The target was a chemoreceptor zinc-binding domain-containing protein from Hymenobacter.

Target sequence: MNSESDIKQDFETALVKHMLFKSKLRSFLYGTQLAEGPVRDADQCGLGIWIQERWQGPLGSVSEWFELDRVHRQLHAEANKLMDMYQQGFQEQAREGLADLLPLTDRVPRLLQTIQDKLRTPR

Starting nanobody, numbered sequentially rather than by an antibody scheme: QVQLQESGGGLVQAGGSLRLSCAASGSTFSINDYGWYRQAPGKQRELLASISQLGITAYADSVKDRFTISRDNAKNTVYLQINSLKPEDTAVYYCNSKDYYSRGGSENYWGQGTQVTVSS

A model of the two together, with the target as the first chain:
């Protein structure tokens, strides 16, 4: 077993969970019926669960870990707002807001990569 | 935990204006989003306007040319300026606060409401 290979696979899984969240949010704002909890609530999101399972581990010594959690929670808060707007009849405004979230959504892959690189690099 | 208190309602003639205020107390004013709703007798409560923590506003089509929502973070207060009032605007107006950053999803807080009555 190679701990670097395990780390890489683990972070690839986290990225996939993030990409699934993005796809679900877009689908909801364009009229798809889906389970709302995993999109509205960071603690029900696959990436959110992935973060919480590792909160007490060695990742806590990496400053970008705390930023990842913060950005992820912010992203879900903003997504939750857009989903409320959609359901309250402000559908076009909600879809316009999705574009405003793109820079925030792009921070997650970058943070995942940075954290992964720090774990793979000797001190 | 947010407590909301509306004021500024009352009786006004058609064509008139009122400024509704929503004073918020609690630890989360600046990170919360706010909305104004109204409910006329026998009707469902409807969202009129909302304002985000960053000041981004949204309006229902029925009021977008006459109503303006604003917030003053220094005073922990949200306002609704309601102009060109019509008898159809008669309702109880409610302030709503949403904390989208709470654990477990959003927390939703309501004020007691303030009556607006528009005479013809």
């Amino acid at each position: 077993m190679n701990s670097e290979s395990d780390i890489k696979q683990d972070f690839e899984t986290a990225l996939v969970k993030h990409m699934l969240f993005k796809s679900k949010l877009r689908s909801f704002l364009y009229g798809t019926q889906l389970a709302e909890g995993p999109v509205r609530d960071a603690d029900q999101c696959g990436l959110g669960i992935w973060i919480q399972e590792r909160w007490q581990g060695p990742l806590g010594s990496v400053s970008e870990w705390f930023e990842l959690d913060r950005v992820h929670r912010q992203l879900h808060a903003e997504a939750n707002k857009l989903m409320d707007m959609y359901q309250q009849g402000f559908q076009e405004q909600a879809r316009e807001g999705l574009a405003d979230l793109l820079p925030l959504t792009d921070r997650v892959p970058r943070l995942l990569q940075t954290i992964q690189d720090k774990l793979r690099t000797p001190r | 935990q947010v407590q909301l208190q509306e004021s500024g309602g009352g009786l006004v003639q058609a064509g008139g204006s009122l400024r509704l205020s929503c004073a918020a107390s609690g630890s989360t004013f600046s990170i919360n989003d706010y909305g104004w709703y109204r409910q006329a007798p026998g009707k469902q409560r409807e969202l009129l306007a909302s304002i985000s923590q960053l000041g981004i506003t949204a309006y229902a089509d029925s009021v977008k040319d006459r109503f303006t929502i604003s917030r003053d973070n220094a005073k922990n207060t949200v306002y609704l300026q309601i102009n060109s009032l019509k008898p159809e605007d008669t309702a109880v107006y409610y302030c709503n606060s949403k904390d989208y950053y709470s654990r477990g999803g959003s927390e939703n807080y309501w004020g007691q409401g303030t009556q607006v009555t528009v005479s013809s």

All structures and outcomes here were computed rather than measured, and real binding may differ.

The first variant combined Y59L in CDR2 with G104S in CDR3. Tyr59 had only grazed the target's Phe90 and Gln93, and Gly104 its Asp41. Predicted affinity following Y59L/G104S turned out lower, so the starting design remained the reference, the best design so far. Leu59 kept the same faint contacts, but Ser104 made no lasting ones, and binder Arg103 lost its salt bridge to target Asp43. Replacing a flexible glycine may have restricted the loop carrying that arginine.

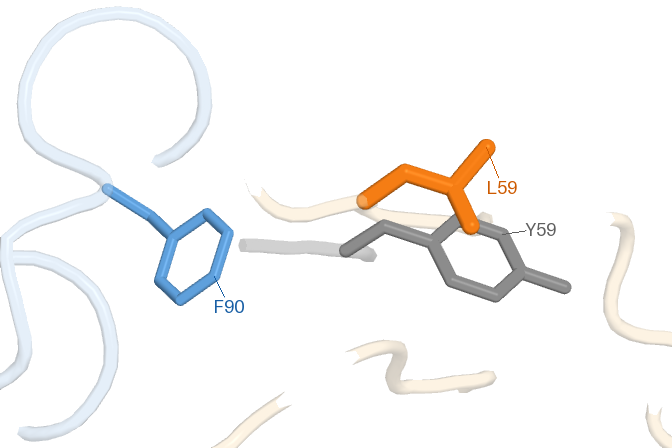
Y59L near target Phe90, with the old side chain in gray, the new one in orange and the target in blue. The close-ups each come from a single predicted structure, whose polar contacts are dashed; the discussion ignores those that don't recur across predictions.

Next, G104S was paired with N32V in CDR1, where Asn32 had no stable contact with the target. This variant was predicted to bind far less tightly than the reference. It could not be placed reliably on the target, leaving no contacts to explain the drop.

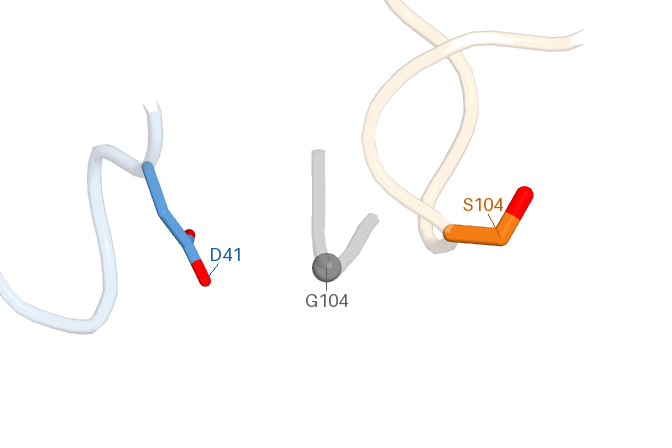
G104S shown with the target's Asp41.

A58G/R103A shortened two side chains. Ala58 had brushed target Gln93, while Arg103 paired with target Asp43 but also sat near the target's positively charged Arg73. Relative to the reference, the mutations made the modelled interaction much weaker, and the binder's position became uncertain. Losing the salt bridge may have outweighed any relief from charge repulsion, although the new glycine could also have loosened CDR2.

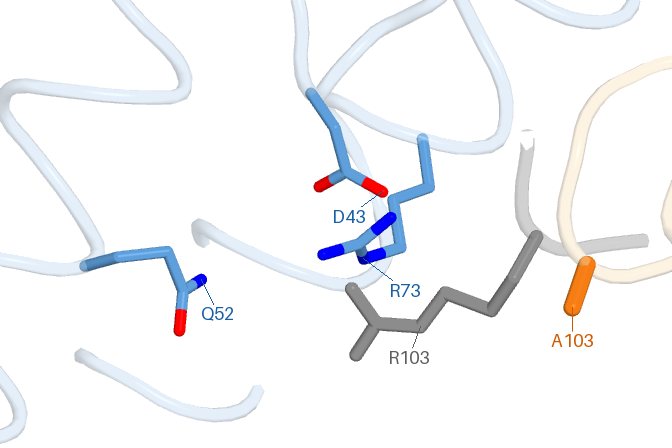
R103A with target residues Asp43, Gln52 and Arg73.

N32V/E107L changed a residue in CDR1 and another in CDR3, neither in steady contact with the target. The result was likely a far better binder, and it became the reference. Leu107 stayed off the interface, but Val32 settled against target Ala77, a natural match between small nonpolar side chains. The binder also shifted. Its Ser50 formed a hydrogen bond to target Lys81, and its Ser52 leaned on that lysine while bonding to target Glu78. In exchange, binder Tyr37 and Leu47 let go of target Gln88, and binder Tyr101 lost its bond to Glu78. The new seating probably explained the gain, but neither mutation could take sole credit, particularly as N32V had fared poorly alongside G104S.

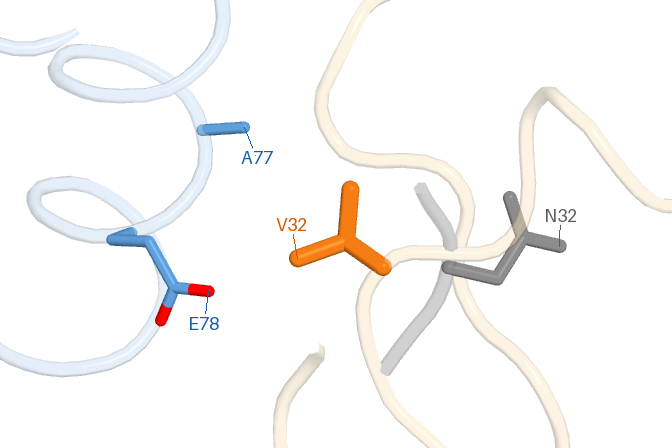
N32V beside target Ala77 and Glu78, with the old binder laid onto the new pose.

On this background came Y59L/S106A. Tyr59 now made a backbone hydrogen bond to target Gln93, while Ser106 in CDR3 had no regular partner on the target. Predicted binding improved, and both mutations joined N32V/E107L in the reference. Leu59 preserved the backbone bond, which needs no aromatic ring, and Ala106 remained out of contact. Elsewhere, binder Ile56 gained contact with target Met85. That hydrophobic packing may have helped, though which mutation brought it about was unclear.

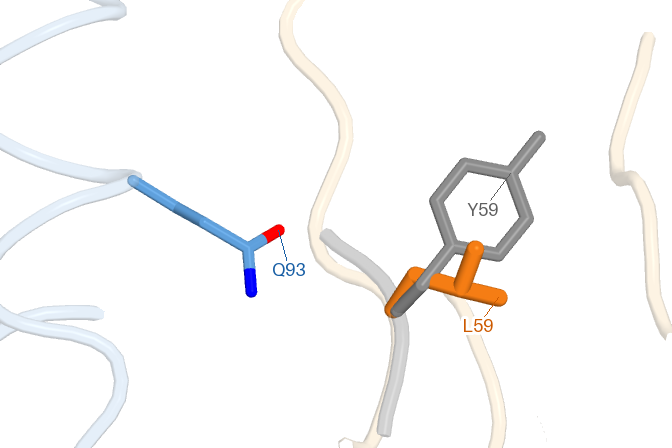
Y59L alongside the target's Gln93.

S52D/I56T altered two CDR2 contacts. Ser52 had engaged target Glu78 and Lys81, and Ile56 had nestled among the target's Lys81, Leu82, Met85, Gly97 and Asp100. Computed affinity came out far lower than for the reference. Asp52 only skimmed Lys81, Thr56 disengaged, and the binder moved, giving up contacts made by its Val32, Ser50 and Gln53. New ones, including a salt bridge from binder Lys98 to target Asp84, did not compensate. Aspartate was plausibly repelled by Glu78, and threonine offered less nonpolar surface than isoleucine.

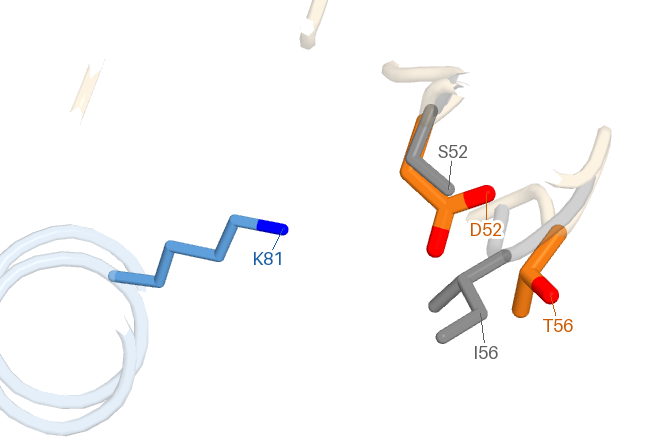
S52D and I56T with target Lys81, the old binder superimposed on the new pose.

I56Q/R103K replaced the same isoleucine, along with the arginine that rested on target Asp43 and paired with its charge. The variant was expected to bind much less tightly than the reference. Gln56 found no stable partner, Lys103 hardly reached Asp43, and the binder shifted, trading its newer contacts for several from the starting design. Glutamine was probably too polar for the patch around target Leu82 and Met85, and lysine may have lacked arginine's reach.

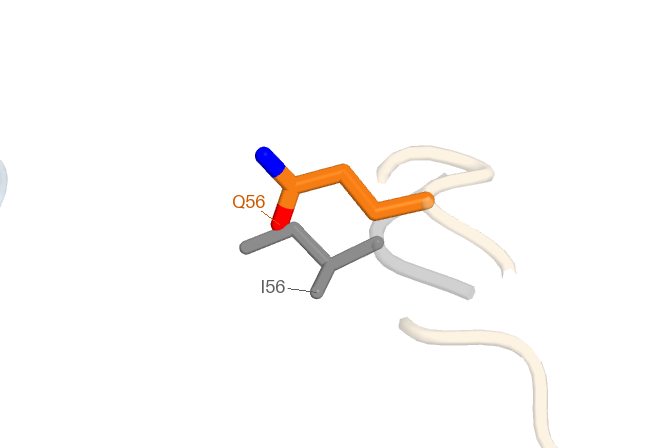
I56Q, with the old binder overlaid on the new pose and no target residue close enough to draw.

S50N/S52A exchanged the serines that hydrogen-bonded to target Lys81 and Glu78, respectively. Compared with the reference, this made the predicted interaction far weaker, and no dependable binding arrangement emerged. Alanine has no hydroxyl to offer the glutamate, and asparagine may have been too large to reproduce the bond to the lysine.

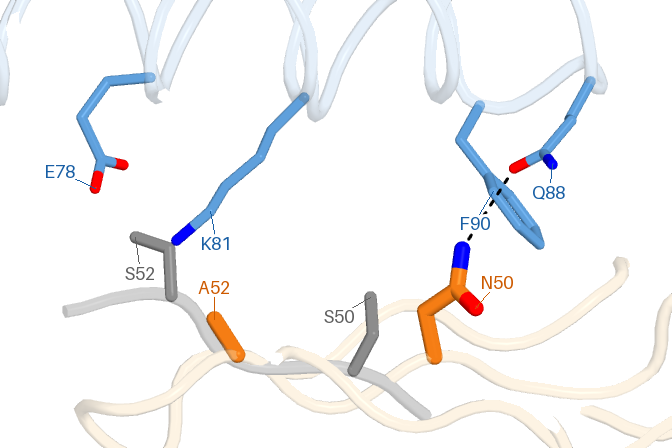
S50N and S52A with the target's Glu78, Lys81, Gln88 and Phe90.

I56F/Y100F put phenylalanine in two places. Ile56 had occupied the patch around target Met85, while Tyr100 in CDR3 lay across the target's Ala77, Asn80, Lys81 and Asp84, hydrogen-bonding to the last. This was likely a far poorer binder than the reference, and its placement was unresolved. Phe100 lacked the hydroxyl for that bond, and a rigid ring at 56 may not have fitted where isoleucine had.

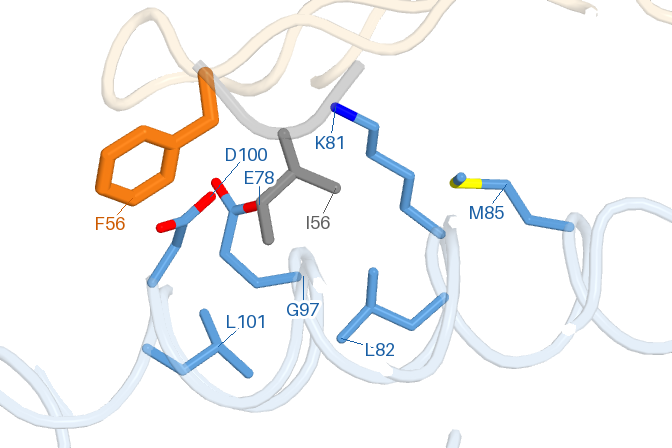
I56F among target residues including Lys81, Leu82, Met85 and Leu101.

I56F/Y100N changed the same two packing residues, this time giving position 100 a small amide. Modelled binding was severely impaired relative to the reference, again without a trustworthy pose. Asparagine can form hydrogen bonds but lacks tyrosine's length and broad face. Since both variants carried Phe56, the cost at position 100 could not be separated out.

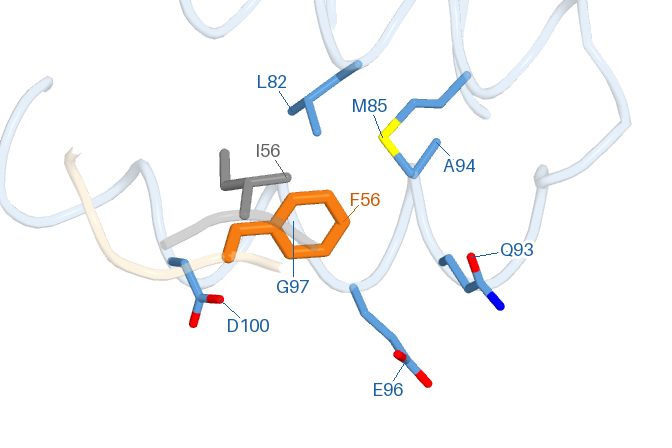
I56F with nearby target residues including Leu82, Met85, Gln93 and Gly97.

In L59A/D99E, the original leucine had bonded through its backbone to target Gln93, and Asp99 in CDR3 had no persistent target contact. Predicted affinity turned out far below that of the reference. Ala59 only brushed target Phe90 and Gln93, and the binder shifted. Its Val32 packing and the hydrogen bonds from its Ser50 and Ser52 disappeared, while CDR3 gained backbone bonds to target Asn80 and Ala42. The contacts did not reveal why it moved; either original side chain might have supported a loop's shape.

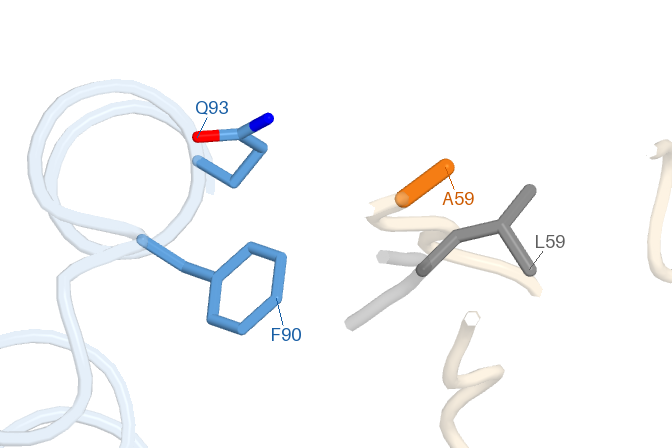
L59A next to target Phe90 and Gln93.

D33Y/R103Y substituted two charged residues: Asp33 in CDR1, salt-bridged to target Lys81, and Arg103, salt-bridged to target Asp43. The variant was predicted to hold the target far less tightly than the reference, and its orientation could not be established. A likely reason was that neutral tyrosines could replace neither charge pair.

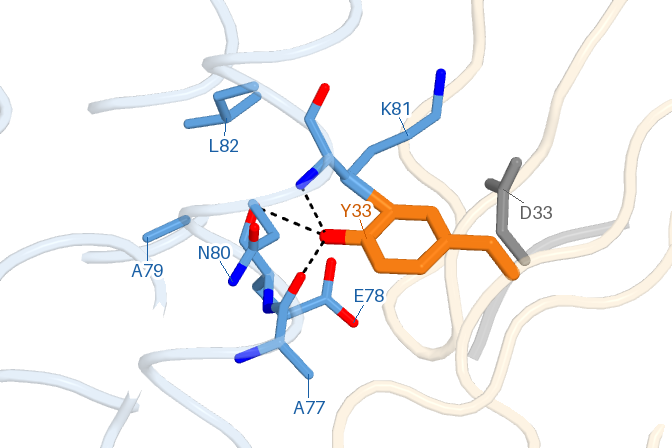
D33Y with the target stretch from Ala77 to Leu82.

Y101I/R103Y combined that arginine mutation with a change to Tyr101, which had rested against the target's Arg73, Gln74 and Ala77. Relative to the reference, the computed interaction was weaker. Ile101 lost steady contact, Tyr103 merely grazed target Asp41, and binder Gln53 lost its hydrogen bonds to target Gln74 and Glu78. Isoleucine probably could not cover the helix surface as the ring had, and the missing salt bridge may have added to the cost.

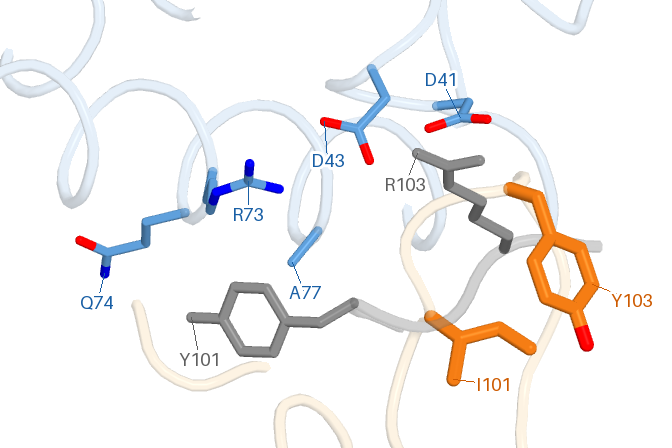
Y101I and R103Y with target Asp41, Asp43, Arg73, Gln74 and Ala77.

D33F/Y100L replaced two residues that both pressed against target Lys81. This was likely a much poorer binder than the reference, with no reliable placement. The nonpolar replacements could supply neither the salt bridge to Lys81 nor the hydrogen bond to target Asp84, suggesting that hydrophobic bulk alone did not suit this charged surface.

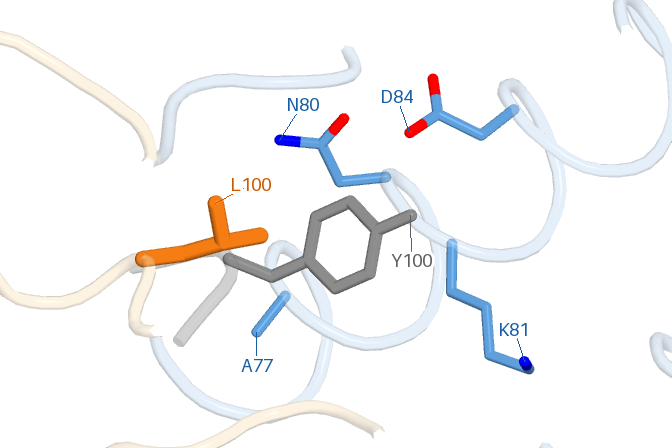
Y100L with target Ala77, Asn80, Lys81 and Asp84, the variant laid onto the earlier design's pose.

A58M/Y100K changed Ala58, which sat against target Met85 and Phe90, and Tyr100, which spanned the target helix from Ala77 to Asp84. Predicted binding was impaired compared with the reference. Met58 kept both of alanine's partners, but Lys100 made no lasting contact, despite a charge that could have complemented Asp84. Binder Tyr101 picked up target Asn80, while binder Leu47 left Phe90 and binder Gln53 lost its hydrogen bonds. Losing the tyrosine's packing was a plausible cause, though the larger methionine may also have displaced Leu47.

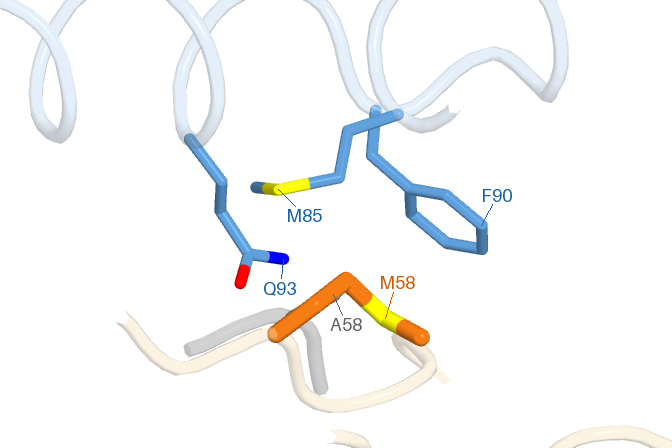
A58M with the target's Met85, Phe90 and Gln93.

The best design overall carried N32V/Y59L/S106A/E107L. It had a confidently modelled interface and was predicted to bind far better than the starting nanobody.

Final sequence: QVQLQESGGGLVQAGGSLRLSCAASGSTFSIVDYGWYRQAPGKQRELLASISQLGITALADSVKDRFTISRDNAKNTVYLQINSLKPEDTAVYYCNSKDYYSRGGALNYWGQGTQVTVSS

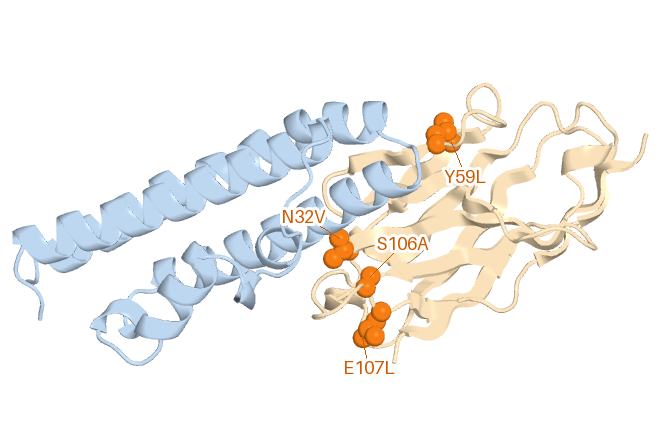
The whole final complex, with the target in pale blue, the binder in pale orange and side chains that differ from the start as orange spheres.

For this target, the predictions favored a binder that surrounded the helix bearing Ala77, Glu78 and Lys81. On the binder, that meant a small hydrophobic valine at 32, an aspartate at 33 to pair with the lysine, and compact hydrogen-bonding serines at 50 and 52, with Gln53 and Leu54 adding backbone bonds to Glu78. Isoleucine at 56 suited the target's Leu82 and Met85 patch, while leucine at 59 retained the backbone bond to target Gln93. In CDR3, the preference was for tyrosines at 100 and 101 lying along the helix and an arginine at 103 reaching target Asp43.

The predictions disfavored variants that removed either salt bridge, replaced those serines or tyrosines, put a polar or aromatic residue at 56, or carried G104S or L59A/D99E. Because every variant changed two residues at once, each preference at a single position remained an inference.